# A nanobody against a plasmid stabilization protein, mutant by mutant

The target is the plasmid stabilization system protein of *Terriglobus roseus*.

Target sequence: MAFPIELTRRAERDLAHIAKFVEVQLHQAASDWFVGLTDTILSLRHLPKRGSLVAGKSGRRQLFYGSKPHVYKVIYVVNDTAGKVTILQVRHGARRPIR

Starting nanobody, numbered sequentially along the chain: QVQLVESGGGLVQAGGSLRLSCAASGFTSSVWRMEWYRQAPGKEREGVATILSIGHGTRYADSVKGRFTISRDNAKNTVYLQMNSLKPEDTAVYYCNVIDYSGGSGFLDYWGQGTQVTVSA

In silico complex, binder last:
């Protein structure tokens, strides 16, 4: 069963800012990369609880998209009662430690 | 209710061009995604091109890069697929799909009925 996805106004602004940023940084690659970010968001229609819980933020979950140095976090909540996923923000993620 | 109306299909000689349109109505989202898919006889449906309502986000299948161009007219909620240098292997039913990110309940995937494109050798 697919969950409807909704974006907060903050998440919409985040996406608009990211779209501008990647057009400057990635040039011709920006279009495909940004579509891929929205693929990550869309993937939450199915199995939305697979994202890891955000420490210290009850109920908030995250998924990552991209690769260094452009890794982004999609931060969201799953409302089981309403049967929907709400995207709260999309922001630049911390770099993963090099092993 | 979201409705999708596809147009622009037809018969064309190899090397020719066609312009497909997909007009969407019934949604008020500022963040949406439209895609063209195609299905040739005996083949799986495949993605052809993607466009987002924001930024310049587009994606193309490798088989159509450089020949097809997706574009949008947000005022008309219409997406176009300009198909140039057509080849017989482009022969398929072309489908429009819309995904509304900002909506409430019941909006997930919407599909058109499809439009036939036939490219003769």
């Amino acid at each position: 069963m697919a969950f409807p996805i909704e974006l907060t106004r903050r998440a919409e602004r985040d996406l608009a800012h990211i779209a501008k940023f990647v057009e400057v940084q990635l040039h011709q690659a920006a279009s495909d990369w940004f579509v891929g970010l929205t693929d990550t968001i869309l993937s939450l229609r199915h199995l939305p609880k697979r994202g890891s819980l955000v420490a210290g933020k009850s109920g908030r979950r995250q998924l990552f998209y991209g690769s260094k140095p452009h890794v982004y976090k999609v931060i969201y909540v799953v409302n089981d009662t309403a049967g929907k996923v709400t995207i709260l923000q999309v922001r630049h993620g911390a770099r993963r430690p090099i092993r | 209710q979201v409705q999708l109306v596809e147009s622009g299909g037809g018969l064309v000689q190899a090397g020719g061009s066609l312009r497909l349109s997909c007009a969407a109505s019934g949604f008020t989202s500022s963040v949406w995604r439209m895609e063209w898919y195609r299905q040739a006889p005996g083949k799986e449906r495949e993605g052809v091109a993607t466009i987002l309502s924001i930024g310049h986000g587009t994606r193309y299948a490798d088989s159509v890069k450089g020949r097809f161009t997706i574009s949008r007219d947000n005022a008309k909620n219409t997406v176009y697929l300009q198909m140039n240098s057509l080849k017989p292997e482009d022969t398929a039913v072309y489908y429009c799909n819309v995904i509304d990110y900002s909506g409430g309940s019941g909006f997930l995937d919407y599909w058109g009925q499809g439009t036939q494109v036939t490219v003769s050798a």

All structures and binding outcomes here were computed rather than measured.

## 1. G55N

We begin with G55N, in CDR2, which left predicted binding about unchanged. Glycine had only grazed the target's Ala19 and Glu23, whereas asparagine rested against Glu23. The pose shifted, trading some contacts for others, and the starting design remained the running best.

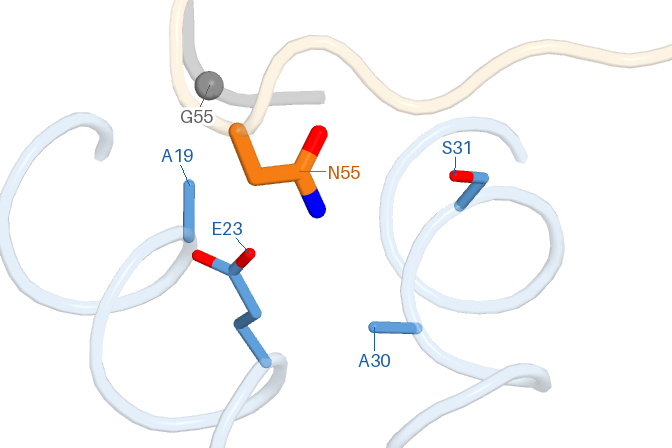
G55N near target Ala19 and Glu23, with the old side chain gray, the new one orange and target residues blue. In every panel, a dashed line is a polar contact in that particular model; some don't hold up in repeat predictions, and the text doesn't count them.

## 2. I54F + L108I

I54F + L108I made no real difference to the modelled interface and was set aside. In CDR2, the larger Phe54 kept the target's Phe34 but exchanged Leu15 for Ala19 and Glu23. In CDR3, position 108 let go of target Pro4. The binder also shifted and lost its CDR1 contacts with target Leu7 and Glu12.

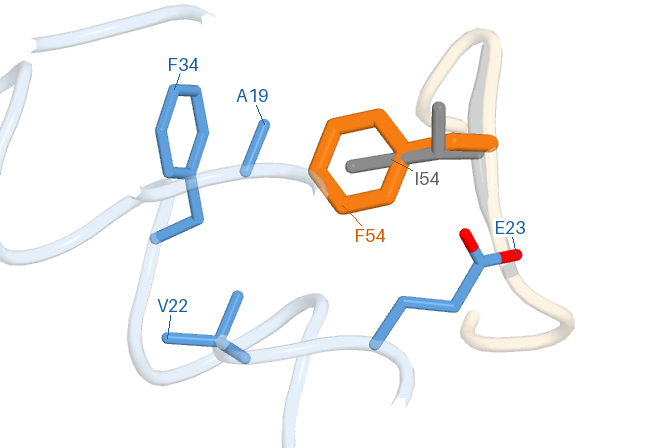
I54F among target Ala19, Glu23 and Phe34, with the old binder laid onto the new pose.

## 3. G55R + S105T + F107L

G55R + S105T + F107L was a better predicted binder and became the running best. Arg55 lay against the target's Glu23 and made a backbone hydrogen bond to it. In CDR3, Thr105 brushed target Glu6, while Leu107 gave up phenylalanine's hold on Pro4 and Ile5.

The pose moved, bringing the binder's Val31 onto target Leu15, Ala16 and Phe34. That nonpolar packing may have helped, but we cannot credit any one mutation.

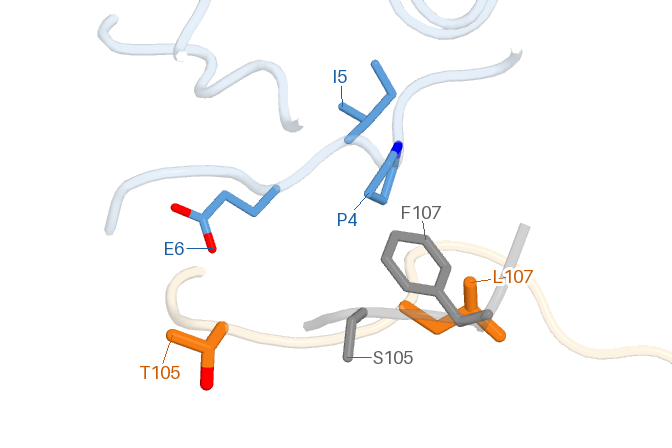
F107L and S105T beside target Pro4, Ile5 and Glu6.

## 4. L52Y

With L52Y, the modelled interface deteriorated sharply. Leu52, in CDR2, had sat against Ser31 and Val35 on a target helix, and the mutant could not be placed reliably at all. A long, rigid tyrosine was probably too much for that space.

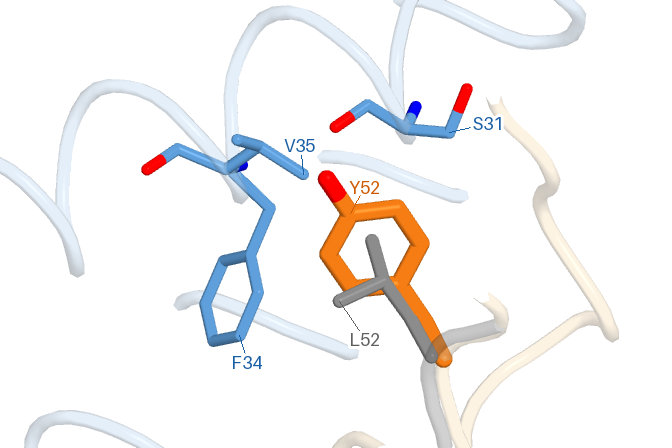
L52Y laid onto the earlier pose, near target Ser31, Phe34 and Val35.

## 5. S102K + G104F + L108K

This CDR3 mutant, S102K + G104F + L108K, was predicted to destabilize the complex. Lys102, like serine, only skimmed the target's Glu12. Phe104 reached target Ile5, Leu7, Ile41 and Leu42, but glycine's backbone hydrogen bond with Leu7 disappeared, and Lys108 abandoned leucine's packing on Ile5 and Leu7. The new hydrophobic contacts apparently did not cover the losses.

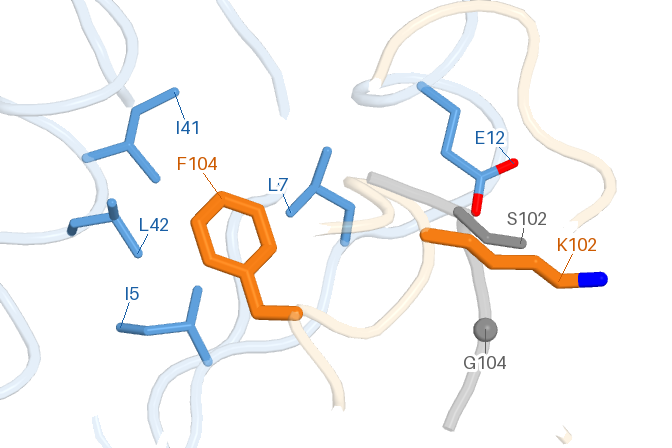
G104F and S102K with target Ile5, Leu7, Glu12, Ile41 and Leu42.

## 6. D109E

D109E, late in CDR3, left the prediction essentially where it was and was not kept. Either acid formed a salt bridge with the target's Arg45, so the extra methylene seemed to matter little.

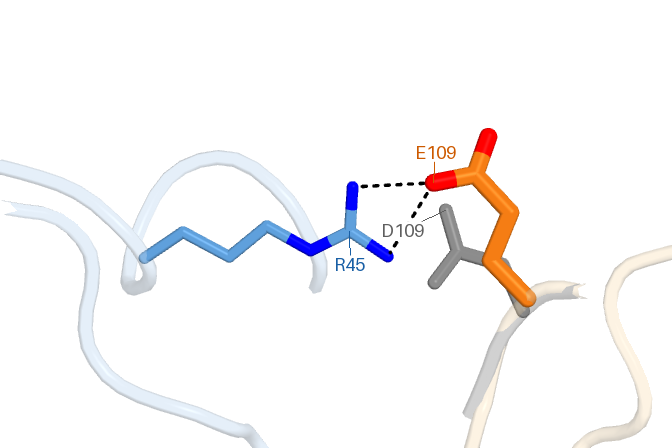
D109E facing target Arg45.

## 7. V31T + L108F

V31T + L108F gave a poorer predicted binder. In CDR1, Val31 had touched the target's Leu15, Ala16 and Phe34, and threonine retained only Phe34. Swapping a methyl for a hydroxyl plausibly suited this nonpolar patch less well. However, Phe108 also lost leucine's contacts with target Ile5 and Leu7, so either mutation could have been responsible.

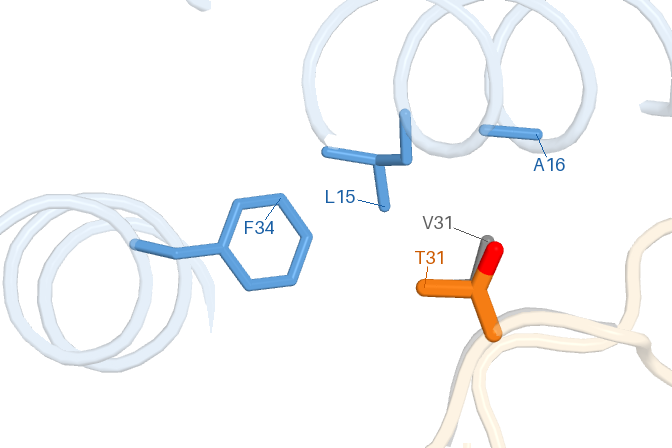
V31T against target Leu15, Ala16 and Phe34.

## 8. G104K

The modelled interface deteriorated with G104K. The binder's Gly104 had paired backbone to backbone with Leu7 on a target strand, and lysine found no lasting contact. Glycine can adopt backbone angles that other residues resist, and this pairing may have needed them.

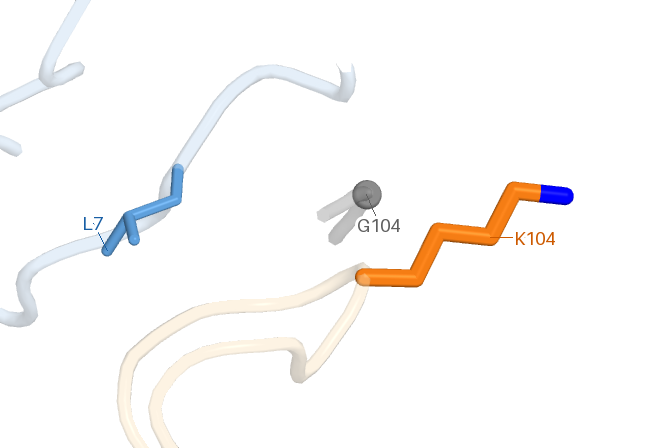
G104K beside target Leu7.

## 9. G104R

G104R was predicted to destabilize the complex. Again the bond to the target's Leu7 vanished with nothing in its place. Phenylalanine had lost it too, which suggested that giving up glycine mattered more than adding charge.

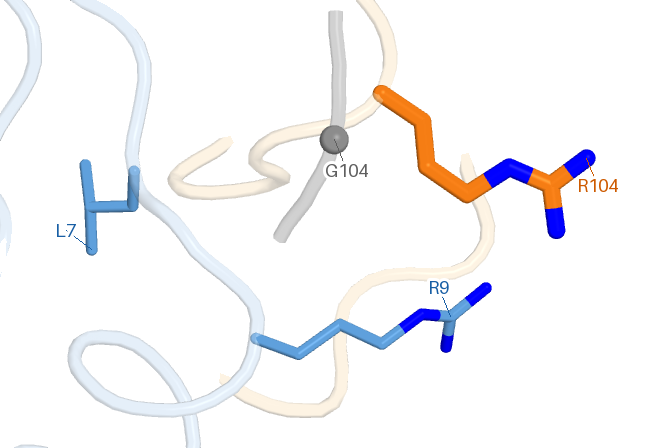
G104R near target Leu7 and Arg9.

## 10. G106L + D109E

G106L + D109E was predicted to stabilize the complex greatly and became the running best. Gly106 had hardly reached the target's Ile5 and Glu6, whereas leucine settled against Pro4 and Glu6. Glu109 kept the Arg45 salt bridge. Elsewhere, the binder's Thr50 met target Val35 and its Arg59 paired with Asp39, while a few packing contacts lapsed.

Remember that D109E alone had been neutral on the same background. That points to Leu106, probably because it covered surface that glycine had left bare.

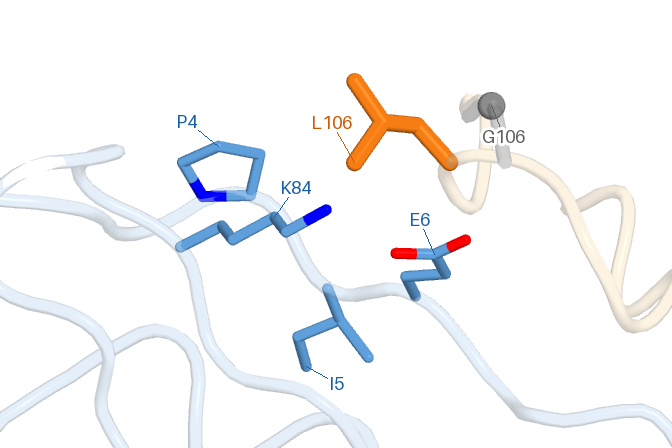
G106L near target Pro4, Ile5 and Glu6.

## 11. I54L + G104V

I54L + G104V was a far poorer predicted binder. Ile54 had rested on the target's Ala19 and Phe34, and Gly104 had bonded to Leu7, but the mutant yielded no trustworthy pose. Earlier results made the loss of glycine a natural suspect, although Leu54 was never tested alone.

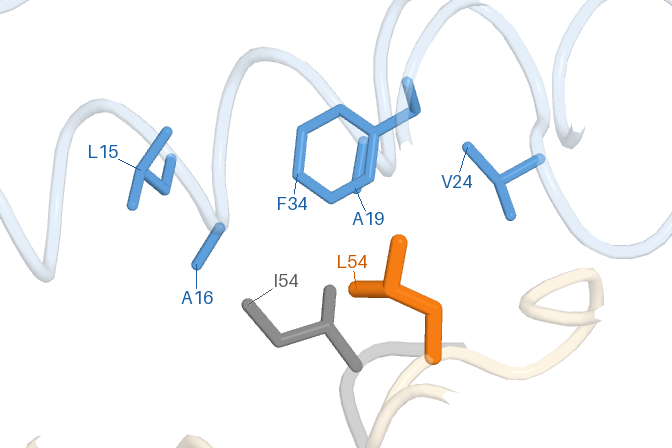
I54L laid onto the earlier pose, near target Leu15, Ala19 and Phe34.

## 12. G103A

With G103A, in CDR3, the modelled interface deteriorated. Alanine kept the backbone hydrogen bond to the target's Glu12 and added packing on Thr8, Arg9 and Glu12. But its neighbor Gly104 came away from target Leu7, and the binder's Arg59 lost Asp39. Even a methyl group may have been enough to reshape the loop.

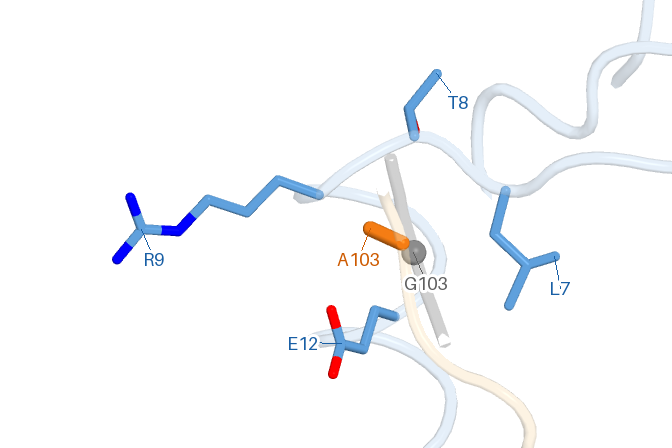
G103A beside target Thr8, Arg9 and Glu12.

## 13. R55G + G103S + E109D

R55G + G103S + E109D was predicted to destabilize the complex severely. Arg55 had stretched along the target's Ala19, Lys20, Val24 and Gln25, despite sharing Lys20's charge, and glycine surrendered all of that. Ser103 packed much as alanine had and added a hydrogen bond to target Glu12, while Asp109 kept Arg45.

Since the acid swap had been neutral before, positions 55 and 103 were the likelier causes.

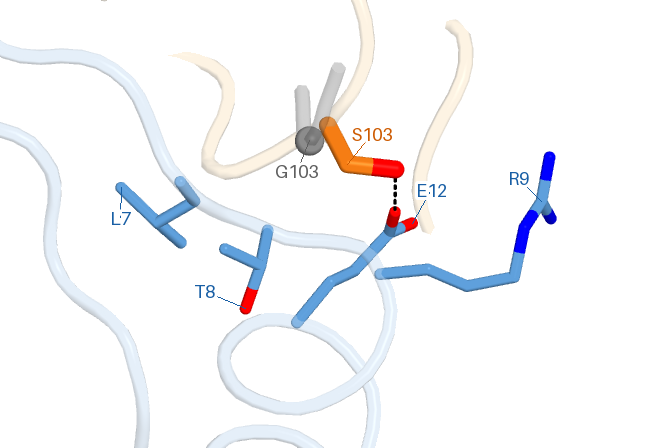
G103S beside target Thr8, Arg9 and Glu12.

## 14. D100T

D100T improved the modelled interface and became the running best. Neither residue at this CDR3 position held on to the target, so direct contacts do not explain the result.

Around it, though, the binder's Trp32 gained packing on target Leu7, Thr38 and Leu42. Gly103 and Gly104 lost their backbone bonds, and Thr105 now paired with Leu7. Removing the charge may have let the loop settle differently.

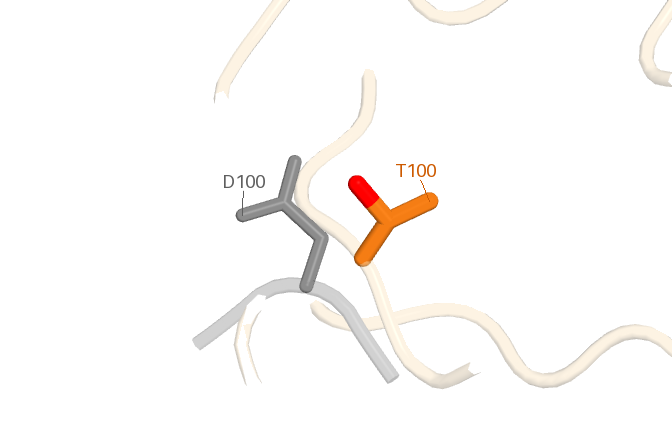
D100T, with no target residue close enough to be drawn.

## 15. I99H

Predicted binding barely moved with I99H, in CDR3, so isoleucine stayed. Both side chains leaned on the target's Leu42, suggesting some tolerance here, although the binder's Leu107 lost its packing on Ile5.

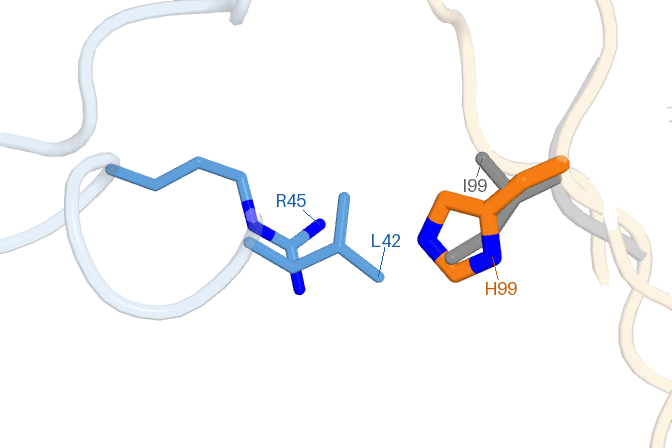
I99H near target Leu42 and Arg45.

## 16. T105S

T105S was neither a better nor a poorer predicted binder, and was not adopted. Serine lost threonine's hydrogen bond and packing with the target's Glu6 but preserved the backbone pairing with Leu7. The binder's Tyr101 also gained a bond to Leu7's backbone.

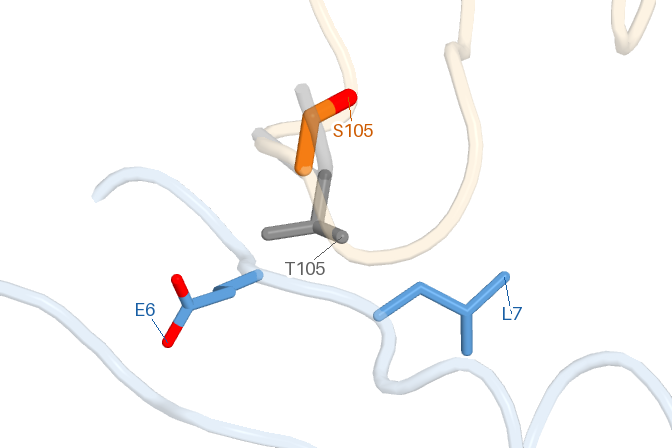
T105S beside target Glu6 and Leu7.

## 17. L108F

L108F left the modelled interface much as it was, and leucine stayed. By now the binder's position 108 only grazed target Pro4, so a ring probably had little to gain or disturb.

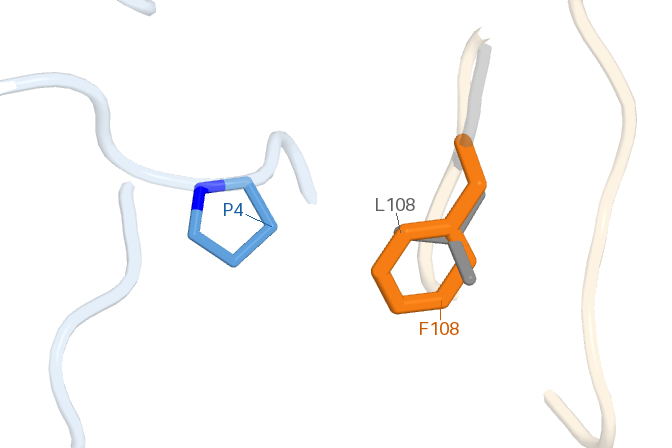
L108F near target Pro4.

## 18. T105F

T105F had no clear effect on predicted stability and was not kept. Phenylalanine traded the target's Glu6 for packing on Leu7 and Arg9. Threonine, serine and phenylalanine all maintained the backbone bond with Leu7, which suggested that the main chain mattered most here.

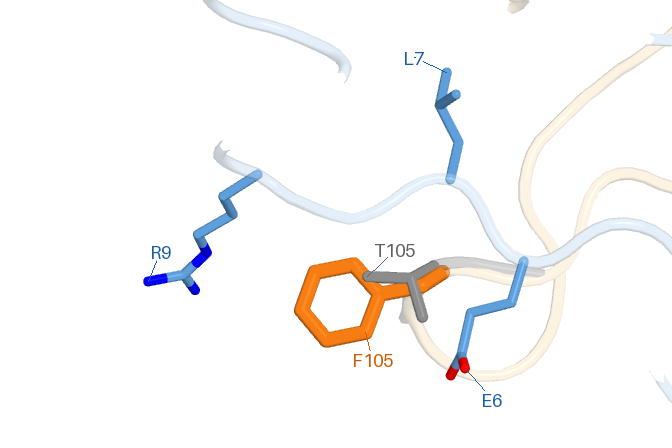
T105F with target Glu6, Leu7 and Arg9.

## What this target wants

The best design overall was mutant 14, carrying G55R + D100T + S105T + G106L + F107L + D109E. It was a far better predicted binder than the start, with a confidently modelled interface.

Its sequence: QVQLVESGGGLVQAGGSLRLSCAASGFTSSVWRMEWYRQAPGKEREGVATILSIRHGTRYADSVKGRFTISRDNAKNTVYLQMNSLKPEDTAVYYCNVITYSGGTLLLEYWGQGTQVTVSA

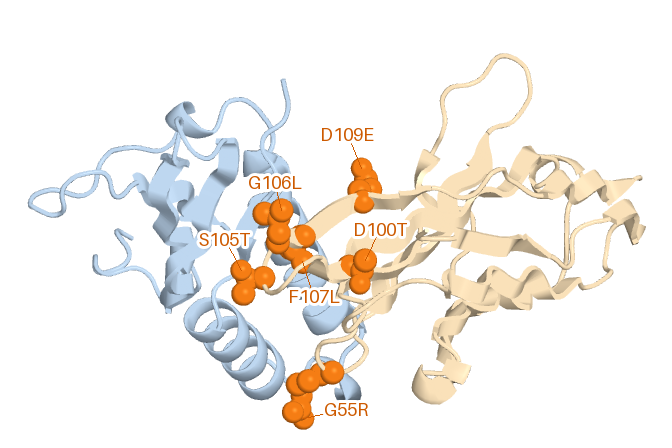
The final complex, with the target pale blue, the binder pale orange and the side chains that differ from the start as orange spheres.

Along the target's N-terminal strand, the predictions favored backbone pairing, here from binder positions 105 and 107 to Leu7 and Ile5. They also favored leucine at 106, covering target Pro4 and Glu6, and threonine over aspartate at 100.

On the helices, the favored design used hydrophobic side chains. The binder's Leu52 and Ile54 shared the target's Leu15, Phe34, Val35 and Thr38, while Trp32 and Ile99 met Leu42. Arg55 supplied a long reach to target Ala19, Lys20 and Gln25.

Complementary charges completed the modelled interface: binder Arg33 and Arg59 with target Asp39, framework Lys65 with Asp32, and either acid at 109 with Arg45.

The predictions argued against tyrosine at binder position 52 and against replacing Gly103 or Gly104, although those glycines were tested only before D100T. Extra contacts alone did not make a better predicted binder, particularly when they came at the cost of backbone pairing with the target's strand.